# Substitutions in a minibinder against a DUF3486 family protein

The target is a DUF3486 family protein from Corallococcus.

Target sequence: MTASSNERGRGRFRAIVEQTIQLARAMDEEYERLYPSTGGLLTASDLVRREVDALTGVRPRPAEQAFNQHLQVLDAADLVALVTLHYVGRDFQETDKPEKVLQRQRIGMKSSRAAEDAREKLSERSRLDGLLVQGLRKARSIGLDIEALPLTK

Starting binder sequence: LENYPKVTKIIIVRGKLIKIIMGMEGDTLMALEFYYDDKFVFSVEREDGEYNVFDEKGVYLGRLSLRNVKRLVRRLIEYAELGKLEPPPN

Folding the sequences together gives this model.
Amino acid sequence: MTASSNERGRGRFRAIVEQTIQLARAMDEEYERLYPSTGGLLTASDLVRREVDALTGVRPRPAEQAFNQHLQVLDAADLVALVTLHYVGRDFQETDKPEKVLQRQRIGMKSSRAAEDAREKLSERSRLDGLLVQGLRKARSIGLDIEALPLTK
Amino acid sequence: LENYPKVTKIIIVRGKLIKIIMGMEGDTLMALEFYYDDKFVFSVEREDGEYNVFDEKGVYLGRLSLRNVKRLVRRLIEYAELGKLEPPPN
Repeated sequence: MTASSNERGRGRFRAIVEQTIQLARAMDEEYERLYPSTGGLLTASDLVRREVDALTGVRPRPAEQAFNQHLQVLDAADLVALVTLHYVGRDFQETDKPEKVLQRQRIGMKSSRAAEDAREKLSERSRLDGLLVQGLRKARSIGLDIEALPLTK
Repeated sequence: LENYPKVTKIIIVRGKLIKIIMGMEGDTLMALEFYYDDKFVFSVEREDGEYNVFDEKGVYLGRLSLRNVKRLVRRLIEYAELGKLEPPPN
């Protein structure tokens, strides 16, 4: 490694985000292979059957296992920062200010169960990869240095 | 469900009603019924600290922890919010 993350395009937390995106994408691809969509709509009955099967763990899901192992080795600050970034992708506008993002991070870090709450939220299986990609794009537009998120108190 | 005090939560999502009826004993969830667009979707019944899950026809689907029952409910709400969920057939 030759330089600071911002000037040379990669930092410690950026690498964690990119790994999370890759593993979430693999997990979603695995899920779709096991439970193919039939036109993009599901009956509530079909979704219940899919989720019970998935949650009981009867079928092997190595991509999900790899995703969960990745989250298990991260500390609370990195986990909460991933959650914050996914909220940036989902809920923020390009005109929002960096301090608004930092405030969200501070809220997540105040929980007595910050790491566990963050793992649960990240494990909710709804296009996390796309939300993190959008979070990276919006963070750039907002002017937020994402390496600052895990360091925010 | 009829044997327990009930807590009912109602959520309107894209013009359709989600109704969740929870049978409680103190702070412990004992049973749950989930309805979408006025149709029964699934139920759970507590047994030995876990939850037996039944589909809309009463067919047993599996056994979940409380955490995973909450995940199942959240997943249904999420799909409804995305406009990707249809009520059960008849």

All structures and binding effects described here are computed, not measured.

## 1. Position 88

Changing the binder's P to N at position 88 is predicted to be helpful. The loop proline rests against target A44, whereas asparagine hydrogen-bonds to both the backbone and side chain of target S45. Proline cannot donate a hydrogen bond, so the new amide plausibly explains the gain, although contacts also rearrange along the binder's helix. This variant becomes the running best.

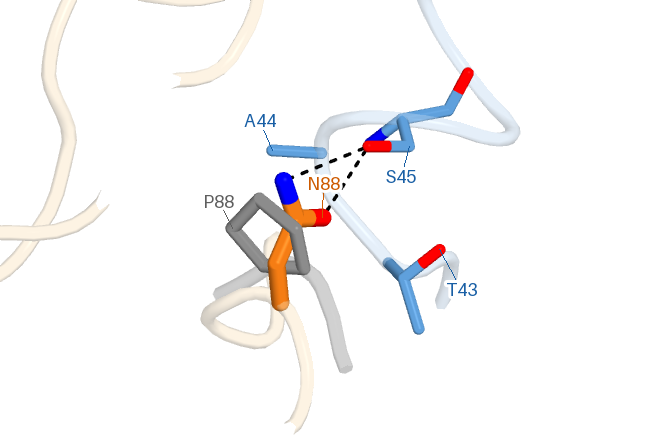
P to N at position 88 near target T43, A44 and S45, with the old binder overlaid on the new pose, the old side chain gray, the new one orange and target residues blue. Throughout, dashed lines are the polar contacts of just the one model drawn; the text follows the consensus of the predictions, so the two can differ.

## 2. Positions 62, 78 and 82

With G to Y at position 62, E to M at position 78 and L to E at position 82, predicted affinity rises sharply. On a binder strand, glycine only grazes target V52, while tyrosine covers V52 and T56. In the helix, E78 hydrogen-bonds to target S37 but lies near the like-charged E32; methionine instead lies along target R125 and S126. Position 82, previously without a steady contact, now forms salt bridges with target R125 and R127 and a hydrogen bond to S126.

Each substitution makes chemical sense, but they arrive together and the pose shifts, so none can be credited alone. All three carry forward.

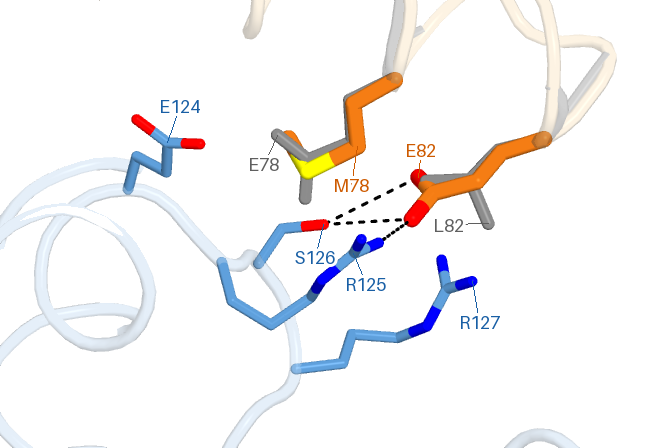
E to M at position 78 and L to E at position 82 beside target E124 through R127, with the old binder overlaid on the new pose.

## 3. Positions 56, 61 and 79

Combining E to Q at position 56, L to F at position 61 and Y to A at position 79 is predicted to be strongly deleterious. Glutamine keeps the hydrogen bond to target S45 but, being uncharged, loses the salt bridge to R49. Phenylalanine touches target R49 as well as V52. Alanine scarcely reaches target L47, where tyrosine covered L42 and L47. Lost charge pairing, lost hydrophobic contact or both could be responsible. The running best stays.

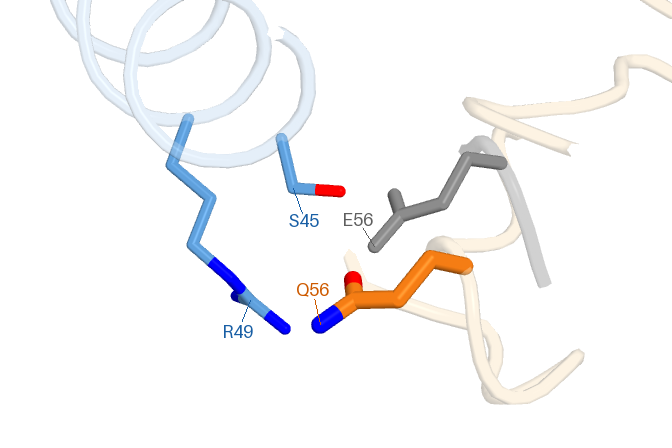
E to Q at position 56, with target S45 and R49.

## 4. Positions 56 and 65

Together, E to D at position 56 and S to T at position 65 are predicted to be neutral. Aspartate preserves the hydrogen bond to target S45 and the salt bridge to R49, suggesting that this loop accommodates either length of acid. Neither residue at position 65 has a lasting target contact. The substitutions are not kept.

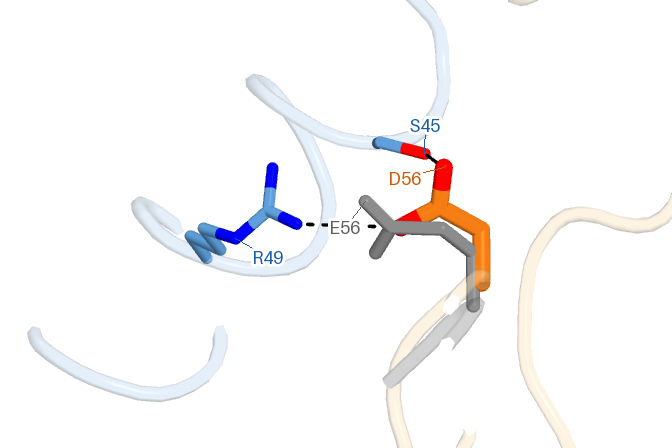
E to D at position 56, beside target S45 and R49.

## 5. Positions 62 and 78

A variant with Y to G at position 62 and M to E at position 78 is predicted to bind much more weakly. Glycine gives up the ring's coverage of target V52 and T56. Glutamate trades methionine's contact with target R125 and S126 for a salt bridge to R125. Because binder E82 remains, this partial reversal shows that Y62, M78 or both matter to the prediction, and both stay in the running best.

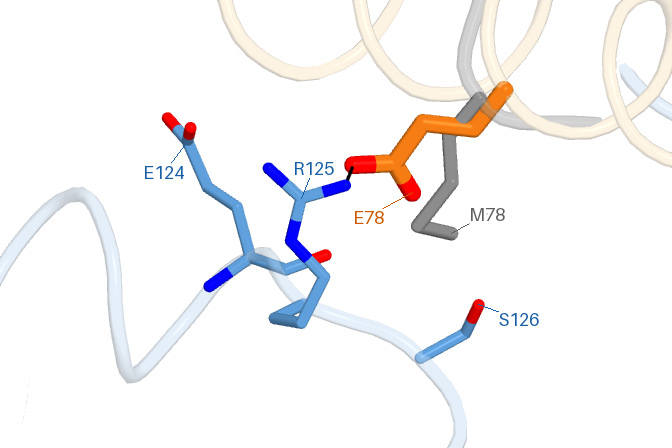
M to E at position 78, near target E124, R125 and S126.

## 6. Positions 75 and 86

Predicted affinity falls steeply with R to Y at position 75 and E to K at position 86. Binder R75 forms a salt bridge with target E51 and a hydrogen bond to the E124 backbone. Tyrosine still touches E51 and bonds to the target's R125 backbone, but offers no positive charge. Lysine retains position 86's backbone hydrogen bonds to target L42 and A44. The lost arginine therefore seems the likelier cause, though the charge reversal may contribute. Neither is kept.

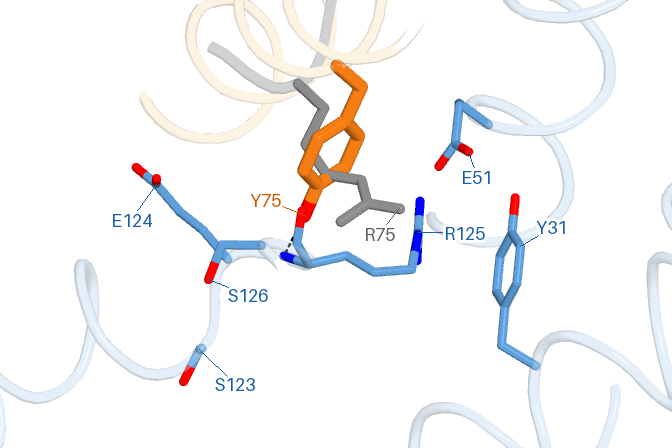
R to Y at position 75, among target Y31, E51, E124 and R125.

## 7. Positions 61, 76 and 83

The combination of L to F at position 61, L to A at position 76 and G to N at position 83 is predicted to be very harmful. Binder L76 sits against a nonpolar patch formed by target A44, L47 and V48, and alanine loses that contact. Phenylalanine meets target V48 and R49 in place of V52, while position 83 only brushes target L41 either way. Uncovering the patch is a plausible main cost. The running best is unchanged.

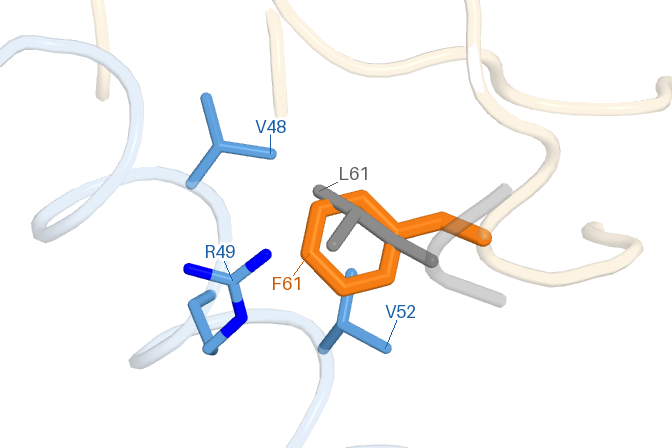
L to F at position 61, with target V48, R49 and V52.

## 8. Positions 41 and 74

With V to L at position 41 and R to S at position 74, the design is predicted to bind far more weakly. Leucine reaches target V48 in addition to A44. Serine bonds to the backbone of target E124 but loses arginine's salt bridge to that residue, and binder R67 loses its bridges to target E116 and E120. Poorer pairing with this acidic stretch may outweigh the added nonpolar contact. The variant is dropped.

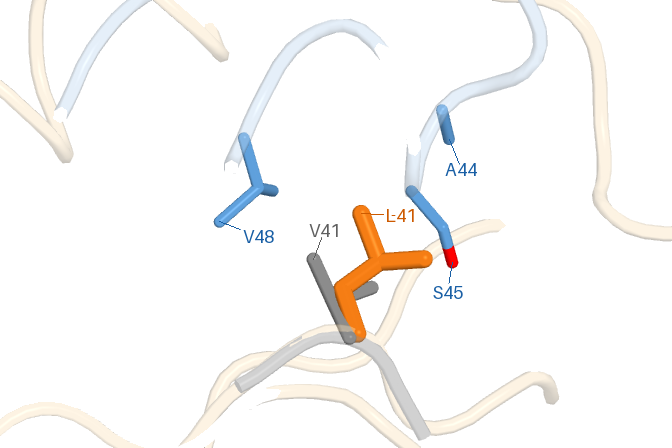
V to L at position 41, near target A44, S45 and V48.

## 9. Positions 56, 64 and 76

Introducing E to K at position 56, L to H at position 64 and L to E at position 76 is predicted to be highly deleterious. Lysine cannot pair with target R49, and neighboring binder D55 loses its own bridge to that arginine. Histidine keeps little of leucine's contact with target L55. Glutamate places a charge against target A44 and L47, where shedding water is probably costly. Any of these could contribute, and none carries forward.

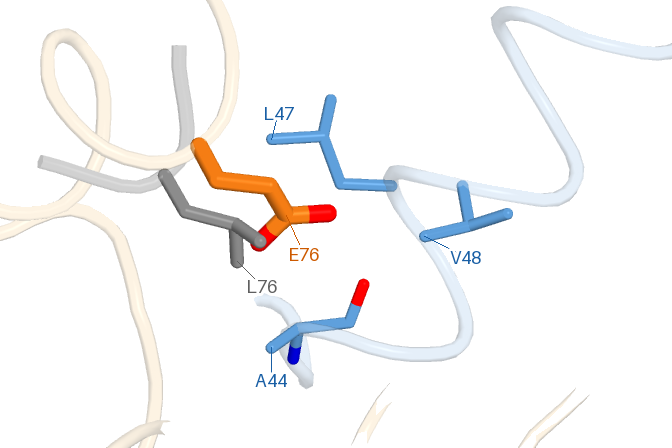
L to E at position 76, with target A44, L47 and V48.

## 10. Position 85

On its own, L to P at position 85 makes predicted affinity fall sharply. Both residues lie against target A44 and L47, so the local contacts do not explain the result. Elsewhere, binder R67 loses its bridge to target E116 and binder R75 its bond to the target's E124 backbone, but other contacts appear. The running best stands.

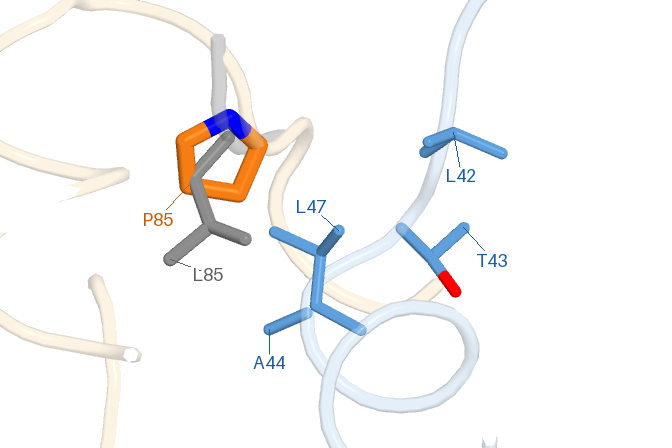
L to P at position 85 near target L42, T43, A44 and L47, with the old binder overlaid on the new pose.

## 11. Positions 79 and 85

Pairing Y to M at position 79 with L to P at position 85 is predicted to be beneficial. Tyrosine contacts target L42 and L47, whereas methionine contacts L47 and E51. Proline again meets target A44 and L47.

Only position 79 distinguishes this design from variant 10, so methionine is favored when P85 is present. Its flexible chain may fit beside the stiffened loop better than a bulky ring does; its effect alongside L85 is untested. This variant becomes the running best.

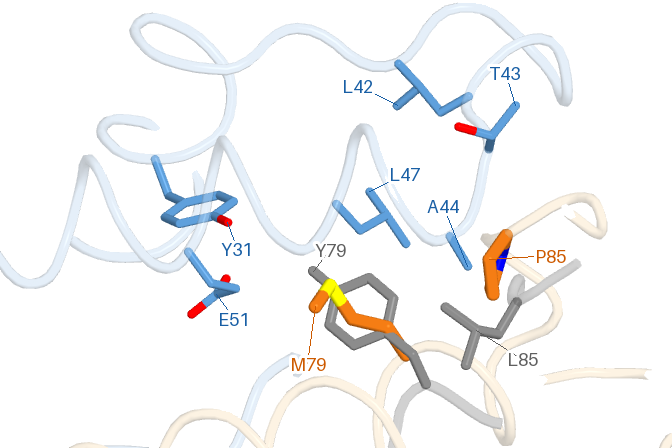
Y to M at position 79 and L to P at position 85, around target L42, A44, L47 and E51.

## 12. Positions 36, 75 and 86

Making Y to A at position 36, R to E at position 75 and E to S at position 86 is predicted to be very harmful. No reliable pose emerges, so only the old contacts can guide an explanation. Binder Y36 touches target A44, and E86 bonds through its backbone, which serine could also do. An acid at position 75 would face target E51 and E124, making repulsion a reasonable suspect. The variant is discarded.

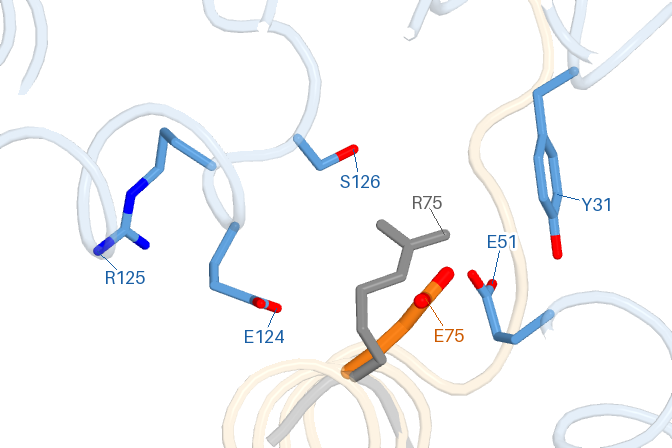
R to E at position 75, with target Y31, E51, E124 and R125.

## 13. Positions 56 and 76

Predicted affinity falls greatly with E to A at position 56 and L to P at position 76. The binder's placement is uncertain, but alanine cannot reproduce glutamate's bonds to target S45 and R49. Proline removes the leucine that meets target L47 and V48, and may also distort the binder's helix. The running best is retained.

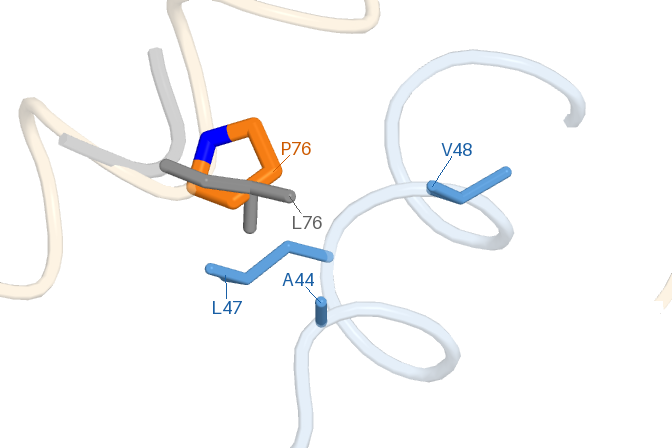
L to P at position 76, beside target A44, L47 and V48.

## 14. Positions 56, 76 and 82

A variant carrying E to N at position 56, L to P at position 76 and E to K at position 82 is predicted to bind much more weakly. Its pose is too uncertain to assign contacts. Besides placing proline in the helix, it removes an acidic partner of target R49 and would bring a positive charge toward target R127. These possible costs cannot be separated, and nothing is kept.

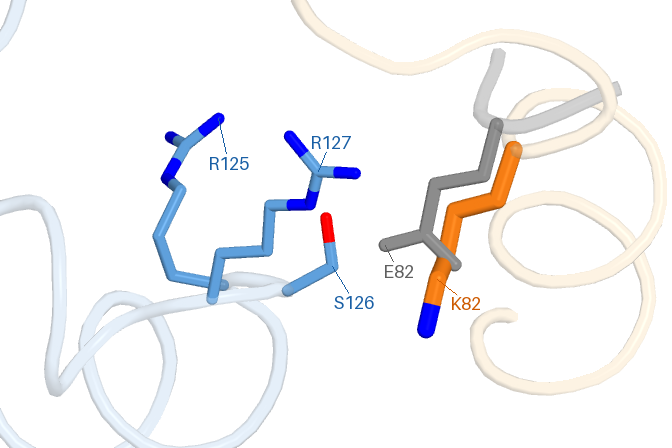
E to K at position 82, near target R125, S126 and R127.

## 15. Positions 16, 78 and 79

Together, K to L at position 16, M to E at position 78 and M to Y at position 79 are predicted to be strongly deleterious. Again the complex cannot be modelled reliably. Binder K16 has no steady target contact in the running best, while M78 lies along target E124 and R125. Glutamate at 78 echoes variant 5, and Y79 with P85 recreates the pairing in variant 10, so either could explain the decline. The substitutions are not adopted.

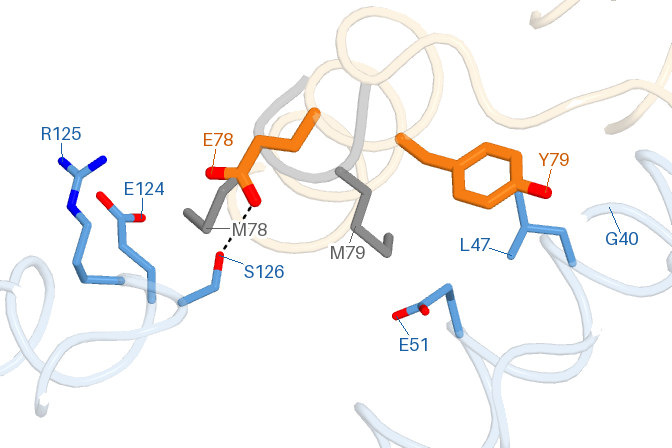
M to E at position 78 and M to Y at position 79, with target L47, E51, E124 and R125.

## The overall best and what the target wants

Variant 11 is the overall best and is predicted to bind far more tightly than the start. It carries Y62, M78, M79, E82, P85 and N88.

Final binder sequence: LENYPKVTKIIIVRGKLIKIIMGMEGDTLMALEFYYDDKFVFSVEREDGEYNVFDEKGVYLYRLSLRNVKRLVRRLIMMAEEGKPEPNPN

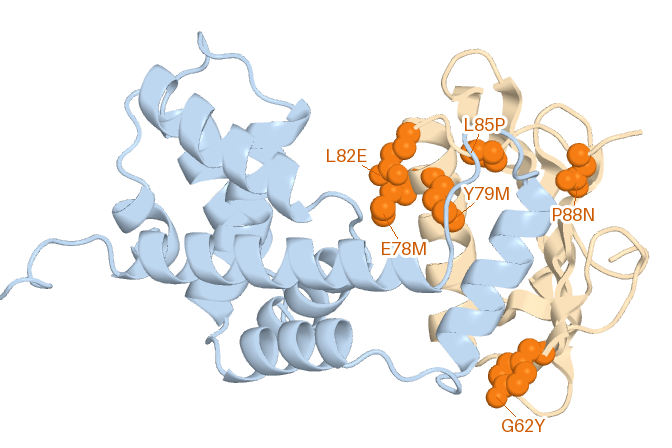
The whole final complex, with the target pale blue, the binder pale orange and side chains that differ from the start as orange spheres.

The predictions favor hydrophobic coverage of the target helix from A44 to T56: leucine at binder positions 64 and 76, tyrosine at 62, and methionine at 79 when proline occupies 85. Methionine at 78 extends the contact to target E124 and R125.

Around that core, they favor matched polar groups: either acid at binder position 56 for target R49, asparagine at 88 for target S45, arginines at 74 and 75 for target E120, E124 and E51, and glutamate at 82 near target S126 and R127. Binder position 86 contributes through its backbone.

They disfavor shrinking the core side chains, putting charge or proline at position 76, removing or reversing the paired charges, and combining P85 with Y79. Most of these preferences are inferred from grouped substitutions; the cleanest comparisons support N88, and M79 in the presence of P85.